How can one nanobody suit a surface where greasy side chains sit beside charged ones and exposed backbone? Nonpolar groups favor burial, while polar groups need new partners when they give up their water. This site on phosphoribosylglycinamide formyltransferase from Planctomycetota poses that problem.

Target sequence, possibly one domain of the protein: MSDASSLRLVVLLSGSGRTLENLLEAIAAGRLPARVVAVVSSRPDVRGVAIATRAGLPVHVLPPAGRAVEDWSSAIFAVCRTADADLVVMAGFLHLVRIPADFAGRVVNIHPSLLPAFGGRGFHGMHVHRAVLDRGCTVSGCTVHLVDDEYDHGRILLQETVPVLPDDTPESLAARVFAAECRALPEAIRRIATPHS

Starting nanobody: DVQLVESGGGLVQAGGSLRLSCAASGFTVNRYVMYWGRQAPGKGREWVSGIFPSGSVKAYAKSVKGRFTISRDNAKNTLYLQMNNLKPEDTALYYCARRKDSDDPHRYWGQGTQVTVSS

Predicted starting complex, target first:
């Protein structure tokens, strides 16, 4: 009998590509029944582009500058449509997009906090971890969620917690949260791709 | 052989409801991303709704969200589309589909079932 289908993923990124690298590793290890079929970067000359290029993936650099958000989003999703994506994964992607009708409900994001806490405009990267520490939180984590047209508002698919330790810096907390992201994002995608018994 | 057979179309007044069925054979529907598409006269094909293998992630085009519901019955190997509050612009040939393979751009399609919404 034929294999269960692997999900076709398009990854959107703006920077280091650590999340893309992790997804590629999980796929290569057989832990994730998916395939990255294209990468879109909002920025040229970032490590994420180099990772995608070394992996032999189609890479599209689409900067937002000088474009209305609707036109820029249309260009992004034209890439996704041409690549025949099942799922679009925002992985260190720093921008709001307008999701077209044919991709509604098929865009996921990984956020480095336990949403709804520390989400929304202005909460990205180290800002999240600094905010967690400044509030005196004893627990943090990450959230994989569906994306709608509002920052960090869509349905939550999976969360993983980590402890906040007494001597944490934003950097040490970020590293611990990233390790949780590396487990949570592939697992959330695997769950989407796998029938419930 | 992979086969998809749609049924349940018909003529209905605006505001009415229809339930479409897609009977699948030759494969297990919950192993694939399954979706409904439609094609209105003089228009290109339009993606309408999809359901991922988990069954917990469902997607809808913005034009039908809140009015249409995708579902499946794994015991009957059948995909459904419940269409409520139908509008004349929903008039189209409706078909279900799946990708042939993750590496293959081709699709298996049904022949479709016609939905006509009168004003």
């Amino acid at each position: 009998m034929s294999d269960a289908s692997s999900l076709r993923l398009v990854v959107l990124l703006s920077g280091s590509g650590r999340t893309l690298e992790n997804l590629l590793e999980a796929i290569a290890a057989g832990r994730l029944p998916a395939r990255v079929v294209a990468v879109v970067s909002s920025r040229p000359d970032v490590r994420g582009v180099a990772i995608a290029t070394r992996a032999g993936l189609p890479v599209h650099v689409l900067p937002p500058a000088g474009r209305a958000v609707e036109d820029w989003s249309s260009a992004i999703f034209a890439v996704c449509r041409t690549a025949d994506a099942d799922l679009v994964v925002m992985a260190g992607f720093l921008h709001l997009v307008r999701i077209p009708a044919d991709f509604a409900g098929r865009v996921v994001n990984i956020h480095p906090s336990l949403l709804p806490a520390f989400g929304g405009r202005g909460f990205h990267g180290m800002h999240v971890h600094r905010a967690v520490l400044d509030r005196g939180c004893t627990v943090s984590g990450c959230t994989v969620h569906l994306v709608d047209d509002e920052y960090d508002h869509g349905r939550i698919l999976l969360q993983e917690t980590v402890p906040v330790l007494p001597d944490d810096t934003p950097e040490s907390l970020a590293a611990r949260v990233f390790a949780a992201e590396c487990r949570a994002l592939p697992e959330a995608i695997r769950r989407i791709a796998t029938p419930h018994s | 052989d992979v086969q998809l057979v749609e049924s349940g179309g018909g003529l209905v007044q605006a505001g009415g409801s229809l339930r479409l069925s897609c009977a699948a054979s030759g494969f297990t529907v919950n192993r694939y991303v399954m979706y409904w598409g439609r094609q209105a006269p003089g228009k290109g094909r339009e993606w309408v709704s999809g359901i991922f293998p988990s069954g917990s992630v469902k997607a809808y085009a913005k034009s039908v969200k809140g009015r249409f519901t995708i579902s499946r019955d794994n015991a009957k190997n059948t995909l459904y589309l419940q269409m409520n509050n139908l509008k004349p612009e929903d008039t189209a040939l409706y078909y279900c589909a799946r990708r042939k393979d993750s590496d293959d751009p081709h699709r298996y399609w049904g022949q479709g079932t016609q939905v006509t919404v009168s004003s």

Structures and outcomes alike are computational: a prediction, not an assay, settles each comparison. Numbering runs sequentially along each chain rather than by an antibody scheme. Every mutation is made in the binder, on the parent sequence, meaning the best design so far.

## Trial 1

Q: What happens with isoleucine in place of Asn30, histidine in place of Arg31, and threonine in place of both Ser54 and Ser102?

A: Computed binding goes down sharply, and the starting design stays. Originally, Asn30 and Arg31 in CDR1 rest against the target's Pro195 and Ala4, respectively. Ser54 in CDR2 hydrogen-bonds to target Ile192 and His196, and Ser102 in CDR3 to target Arg8. The variant cannot be placed reliably on the target, so contacts cannot show which mutation is responsible.

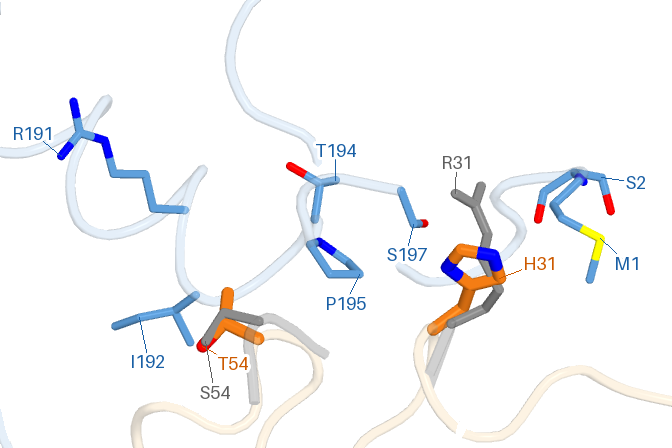
Threonine in place of Ser54 and histidine in place of Arg31, with old side chains gray, new ones orange, and target residues, including Ser2, Ile192 and Pro195, blue. Only one of the repeated predictions is pictured each time, with dashes for its possible hydrogen bonds; a bond that most other predictions lack is treated as absent in the text.

## Trial 2

Q: How does glutamate in place of Arg31 fare in CDR1?

A: It is expected to hurt and is dropped. Arginine lies against the target's Ala4, whereas glutamate only grazes Ala4, Ser5 and Pro195. Lost packing may contribute, though the charge also reverses.

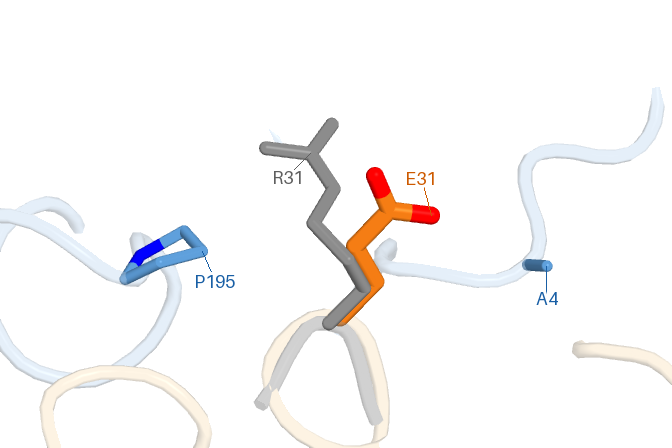
Glutamate in place of Arg31, with target Ala4 and Pro195.

## Trial 3

Q: What does phenylalanine in place of Val57 do in CDR2?

A: Predicted affinity is higher, and Phe57 joins the parent sequence. Valine reaches only the target's Ile192, while phenylalanine also meets Leu87, Leu146 and Leu157. The broad ring probably buries more of this hydrophobic patch, outweighing a lost backbone hydrogen bond between binder Ser56 and target Arg155.

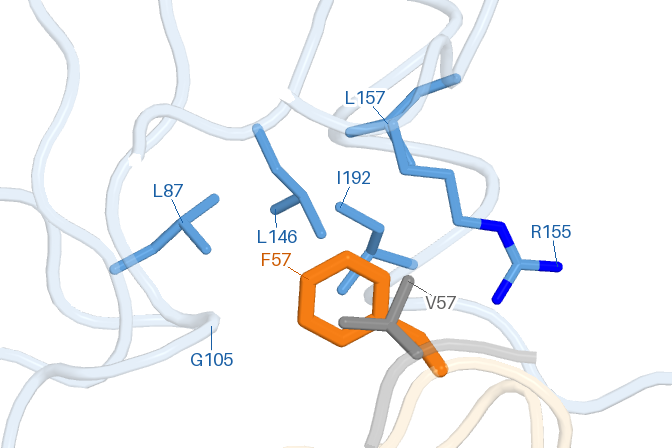
Phenylalanine in place of Val57, with target Leu87, Leu146, Leu157 and Ile192.

## Trial 4

Q: How does isoleucine in place of Phe57 compare?

A: Computed binding goes down, so Phe57 stays. Isoleucine keeps the target's Ile192 but loses the leucines, suggesting that a branched chain cannot span the patch. Elsewhere, binder Val33 leaves target Asp86, and new packing against target Asp3 and Ser6 does not compensate.

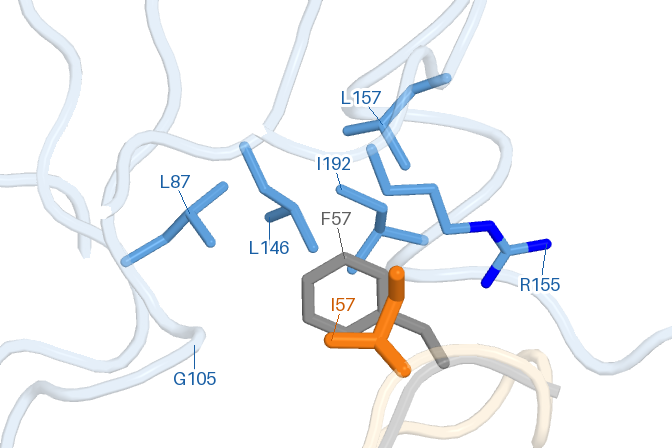
Isoleucine in place of Phe57, with target Leu87, Leu146, Leu157 and Ile192.

## Trial 5

Q: What follows from isoleucine in place of Arg99 in CDR3?

A: Predicted affinity is lower, and Arg99 is retained. Arginine forms a salt bridge with the target's Asp86, hydrogen-bonds to the Ser6 backbone and leans on Arg8 and Asp84. Isoleucine keeps only the packing against Arg8. It removes a positive charge close to that arginine, but the lost polar bonds apparently matter more than any relief from repulsion.

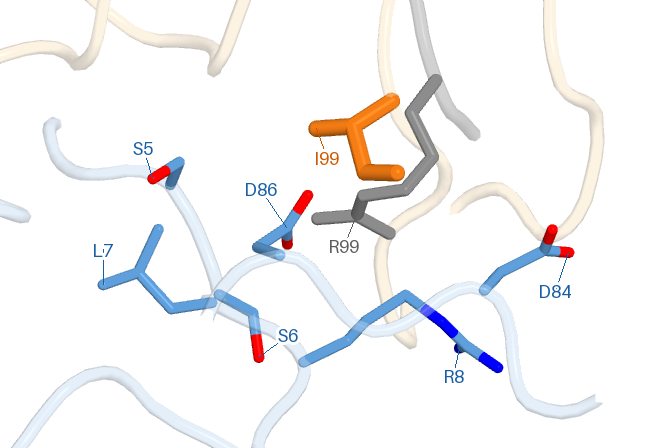
Isoleucine in place of Arg99, with target Ser6, Arg8, Asp84 and Asp86.

## Trial 6

Q: What is the effect of methionine in place of Phe57?

A: The mutation is expected to hurt and is set aside. Methionine touches the target's Ile192 but gives up Leu87, Leu146 and Leu157. It is long and nonpolar, so the ring's breadth and rigidity seem to matter beyond hydrophobicity alone.

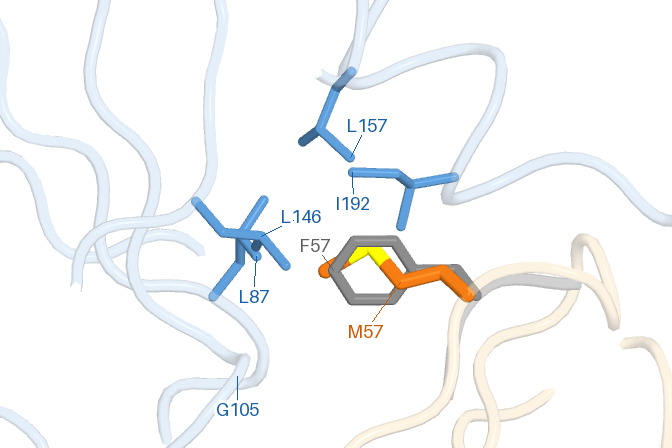
Methionine in place of Phe57, with target Leu87, Leu146, Leu157 and Ile192.

## Trial 7

Q: What happens with lysine in place of Arg31, glutamine in place of Tyr32, tyrosine in place of Asp101 and phenylalanine in place of Ser102?

A: Computed binding goes down, and the parent sequence stands. The nanobody adopts a different pose. In CDR1, Tyr32's packing against target Ala4 is gone, and Lys31 and Gln32 merely skim the target loop around Asp102. In CDR3, Tyr101 grazes target Ala104 and Phe102 meets target Arg155. No single mutation can be blamed for the shift.

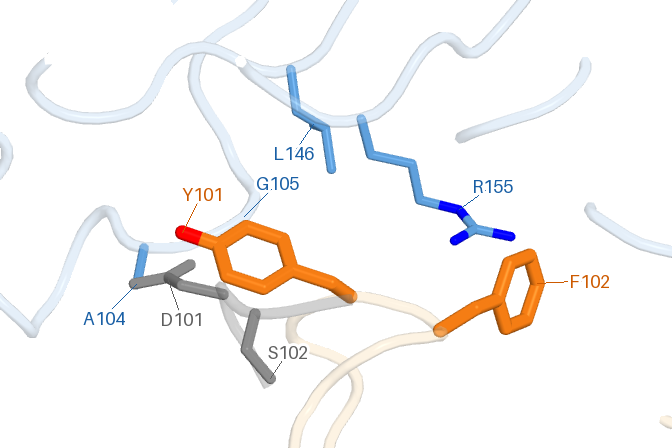
Tyrosine in place of Asp101 and phenylalanine in place of Ser102, with target Ala104 and Arg155 and the old binder laid onto the new pose.

## Trial 8

Q: With Phe57 present, how does glutamate in place of Arg31 fare?

A: Predicted affinity is about the same, and the mutation is not adopted. Here arginine only brushes the target's N-terminal residues, and glutamate only brushes Ser5 and Pro195. Unlike in trial 2, there is little packing to lose, which may explain the different result.

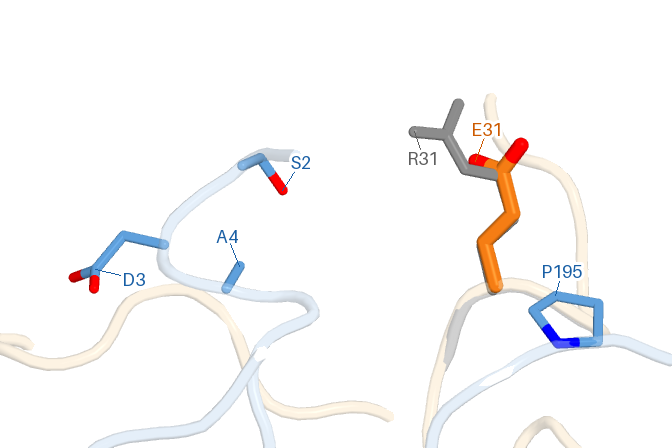
Glutamate in place of Arg31, with target Ser2, Asp3, Ala4 and Pro195.

## Trial 9

Q: What comes of leucine in place of Arg31, asparagine in place of Ser56, valine in place of Phe57 and lysine in place of Arg107?

A: Together they are expected to hurt greatly, and none is kept. Leu31 gains packing against target Ala4 and Pro195, Asn56 a backbone hydrogen bond with target Arg155, and Lys107 a salt bridge with target Asp84. Val57, however, hardly reaches the hydrophobic patch. Losing the ring is a likely cause, though this trial does not isolate it.

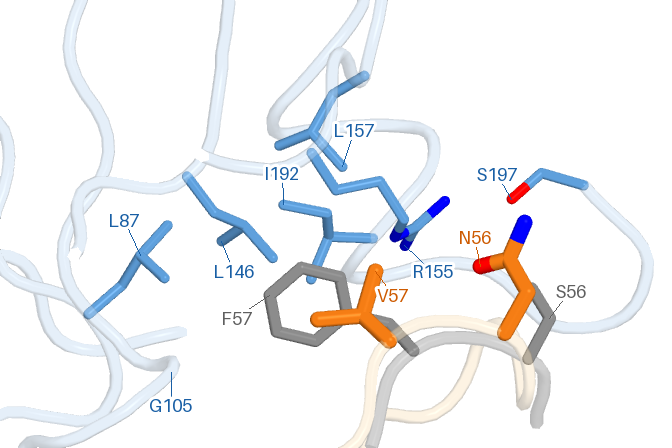
Valine in place of Phe57 and asparagine in place of Ser56, with target Leu87, Arg155, Leu157 and Ile192.

## Trial 10

Q: How does the binder respond to isoleucine in place of Val33, valine in place of Phe57, serine in place of Asp101 and tyrosine in place of Arg107?

A: Predicted affinity is far lower, so the set is discarded. The pose changes: binder residue 57 leaves the hydrophobic patch for target Ser5, Ser6 and Leu7, and residue 33 moves from target Asp86 to Arg106. Ser101 grazes target Ala104, while Tyr107 finds no lasting partner. Removing Phe57 may release an anchor, but the other mutations could contribute.

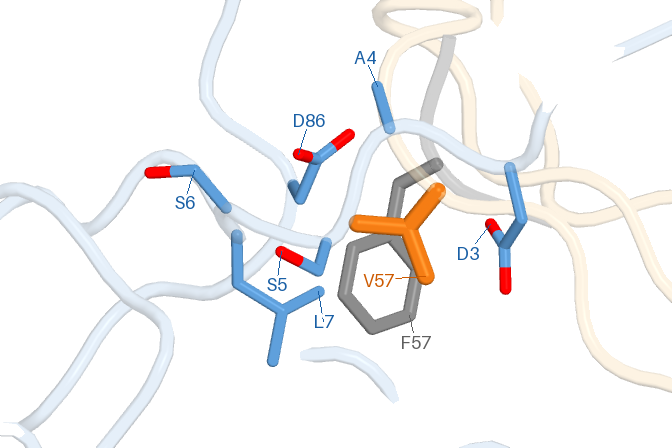
Valine in place of Phe57, with target Ser5, Ser6 and Leu7 and the old binder laid onto the new pose.

## Trial 11

Q: What does methionine in place of Ala59 do in CDR2?

A: Computed binding goes down steeply, and Ala59 stays. Both side chains lie against the target's Gly105 and Arg106, so the contacts do not explain the drop. There may be room for little more than a methyl group.

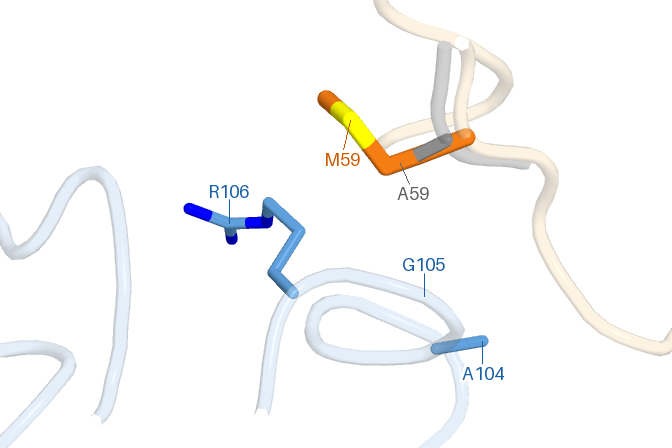
Methionine in place of Ala59, with target Ala104, Gly105 and Arg106.

## Trial 12

Q: What happens with phenylalanine in place of Asn30, glutamate in place of Arg31, and glycine in place of both Asp104 and Pro105?

A: The combination is expected to help, and all of it enters the parent sequence. Phe30 rests on the target's Pro195, as asparagine does, while Glu31 and the CDR3 glycines make only glancing contact. Aromatic rings stack well on proline, and glycines may let the loop relax, but neither idea is tested separately.

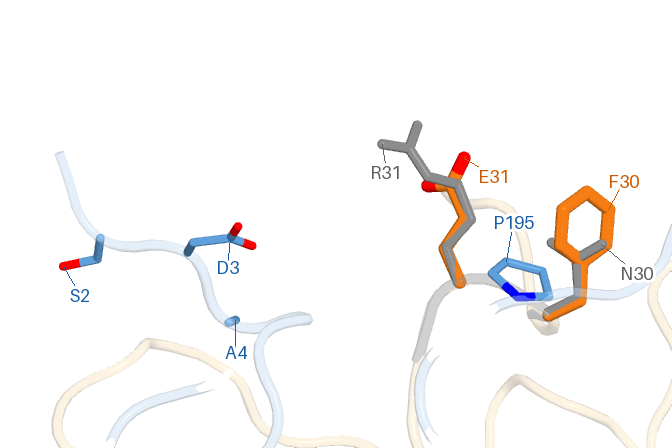
Glutamate in place of Arg31 and phenylalanine in place of Asn30, with target Ala4 and Pro195.

## Trial 13

Q: How does arginine in place of Ala59 compare?

A: Predicted affinity is much lower, and alanine remains. Arginine adds a hydrogen bond to the target's Gly105 backbone but loses packing against Arg106. Despite some new contacts elsewhere, binder Lys62 loses its salt bridge with target Asp149, and binder Arg99 its bond to the target's Asp84 backbone. As with methionine, excess bulk is a plausible cause.

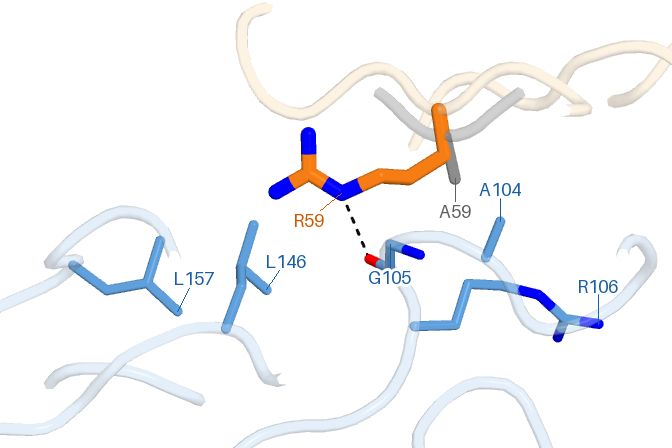
Arginine in place of Ala59, with target Ala104, Gly105 and Arg106.

## Trial 14

Q: What follows from isoleucine in place of both Phe30 and Phe57, tryptophan in place of Arg98 and lysine in place of Gly104?

A: Computed binding goes down a long way, leaving the parent sequence unchanged. Ile30 still meets the target's Pro195, but Ile57 scarcely reaches the hydrophobic patch, and Trp98 and Lys104 find no firm partners. New hydrogen bonds to target Asp86 and Arg155 do not rescue the design. Trial 4 suggests that losing Phe57 accounts for part of the decline.

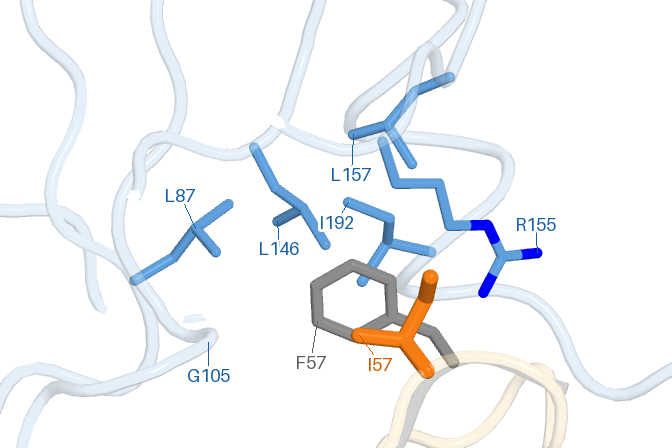
Isoleucine in place of Phe57, with target Leu87, Leu146, Leu157 and Ile192.

## Trial 15

Q: What comes of tyrosine in place of each of Pro53, Lys100 and Ser102, with asparagine in place of Arg107?

A: These mutations are expected to hurt badly and are dropped. In the parent sequence, Pro53 sits against target Ala193 and Pro195, Ser102 makes backbone hydrogen bonds with target Arg8 and Arg35, and Arg107 pairs with target Asp84. The variant has no dependable pose, so crowding by the tyrosines is only a guess.

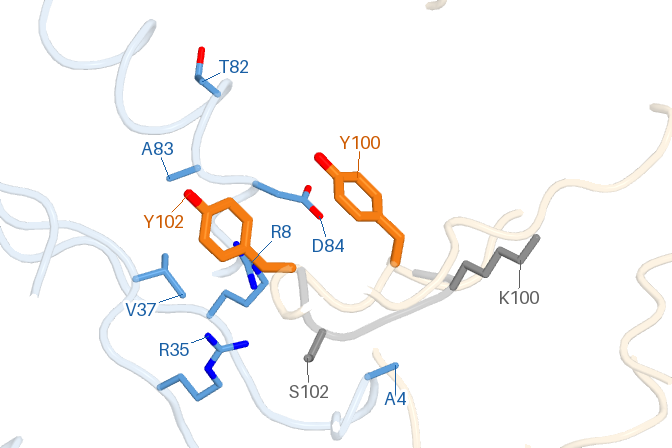
Tyrosine in place of Ser102 and Lys100, with target Ala4, Arg8 and Arg35 and the variant laid onto the earlier design's pose.

## Trial 16

Q: What is the effect of tyrosine in place of Arg107 in CDR3?

A: Computed binding goes up, and Tyr107 is kept. A salt bridge with the target's Asp84 gives way to a hydrogen bond and packing against the same residue. Binder Tyr35 also gains a hydrogen bond to target Asp86 as binder Val33 loses contact there, and binder Pro53 reaches target Thr194. Tyrosine may suit this spot by covering Asp84 while still offering it a polar partner. The same mutation makes no stable contact in trial 10, so its benefit probably depends on the pose.

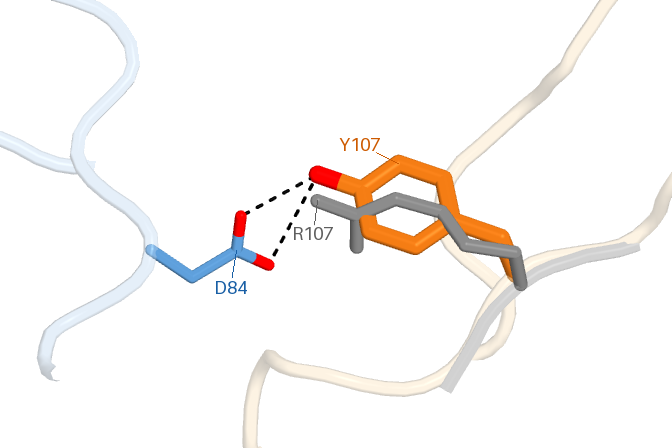
Tyrosine in place of Arg107, with target Asp84.

## What this target wants

The best design comes from trial 16 and has far higher predicted affinity than the start. It carries Phe30, Glu31, Phe57, Gly104, Gly105 and Tyr107, and its interface is modelled with confidence.

Final sequence: DVQLVESGGGLVQAGGSLRLSCAASGFTVFEYVMYWGRQAPGKGREWVSGIFPSGSFKAYAKSVKGRFTISRDNAKNTLYLQMNNLKPEDTALYYCARRKDSDGGHYYWGQGTQVTVSS

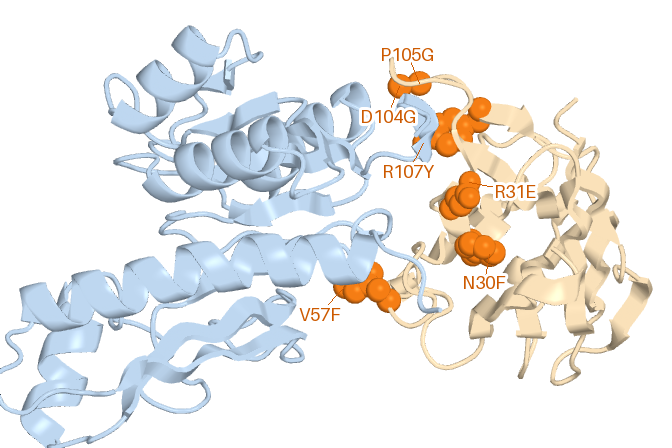
The whole final complex, with the target pale blue, the binder pale orange and side chains that differ from the start as orange spheres.

The predictions favor an aromatic core in CDR2. Binder Phe57 covers target Leu87, Leu146, Leu157 and Ile192, while the unmutated Phe52 shares Leu87 and Ile192. Nearby, binder Pro53, Ser54 and Phe30 hold the target's C-terminal stretch, although their individual contributions are untested. Binder position 59 does best with small alanine against target Gly105 and Arg106.

Around that core, the predictions favor polar partners for the target's acids: binder Arg99 for Asp84 and Asp86, and binder Tyr107 for Asp84. In the modelled complex, binder Tyr35 also bonds to target Asp86, framework Lys62 to target Asp149, and binder Ser102 to target Arg8 and Arg35.

They disfavor valine, isoleucine or methionine at binder position 57, long side chains at 59, and trading the charge at 99 for a nonpolar group. Extra hydrogen bonds or salt bridges elsewhere do not restore computed binding in any variant that gives up the ring at 57.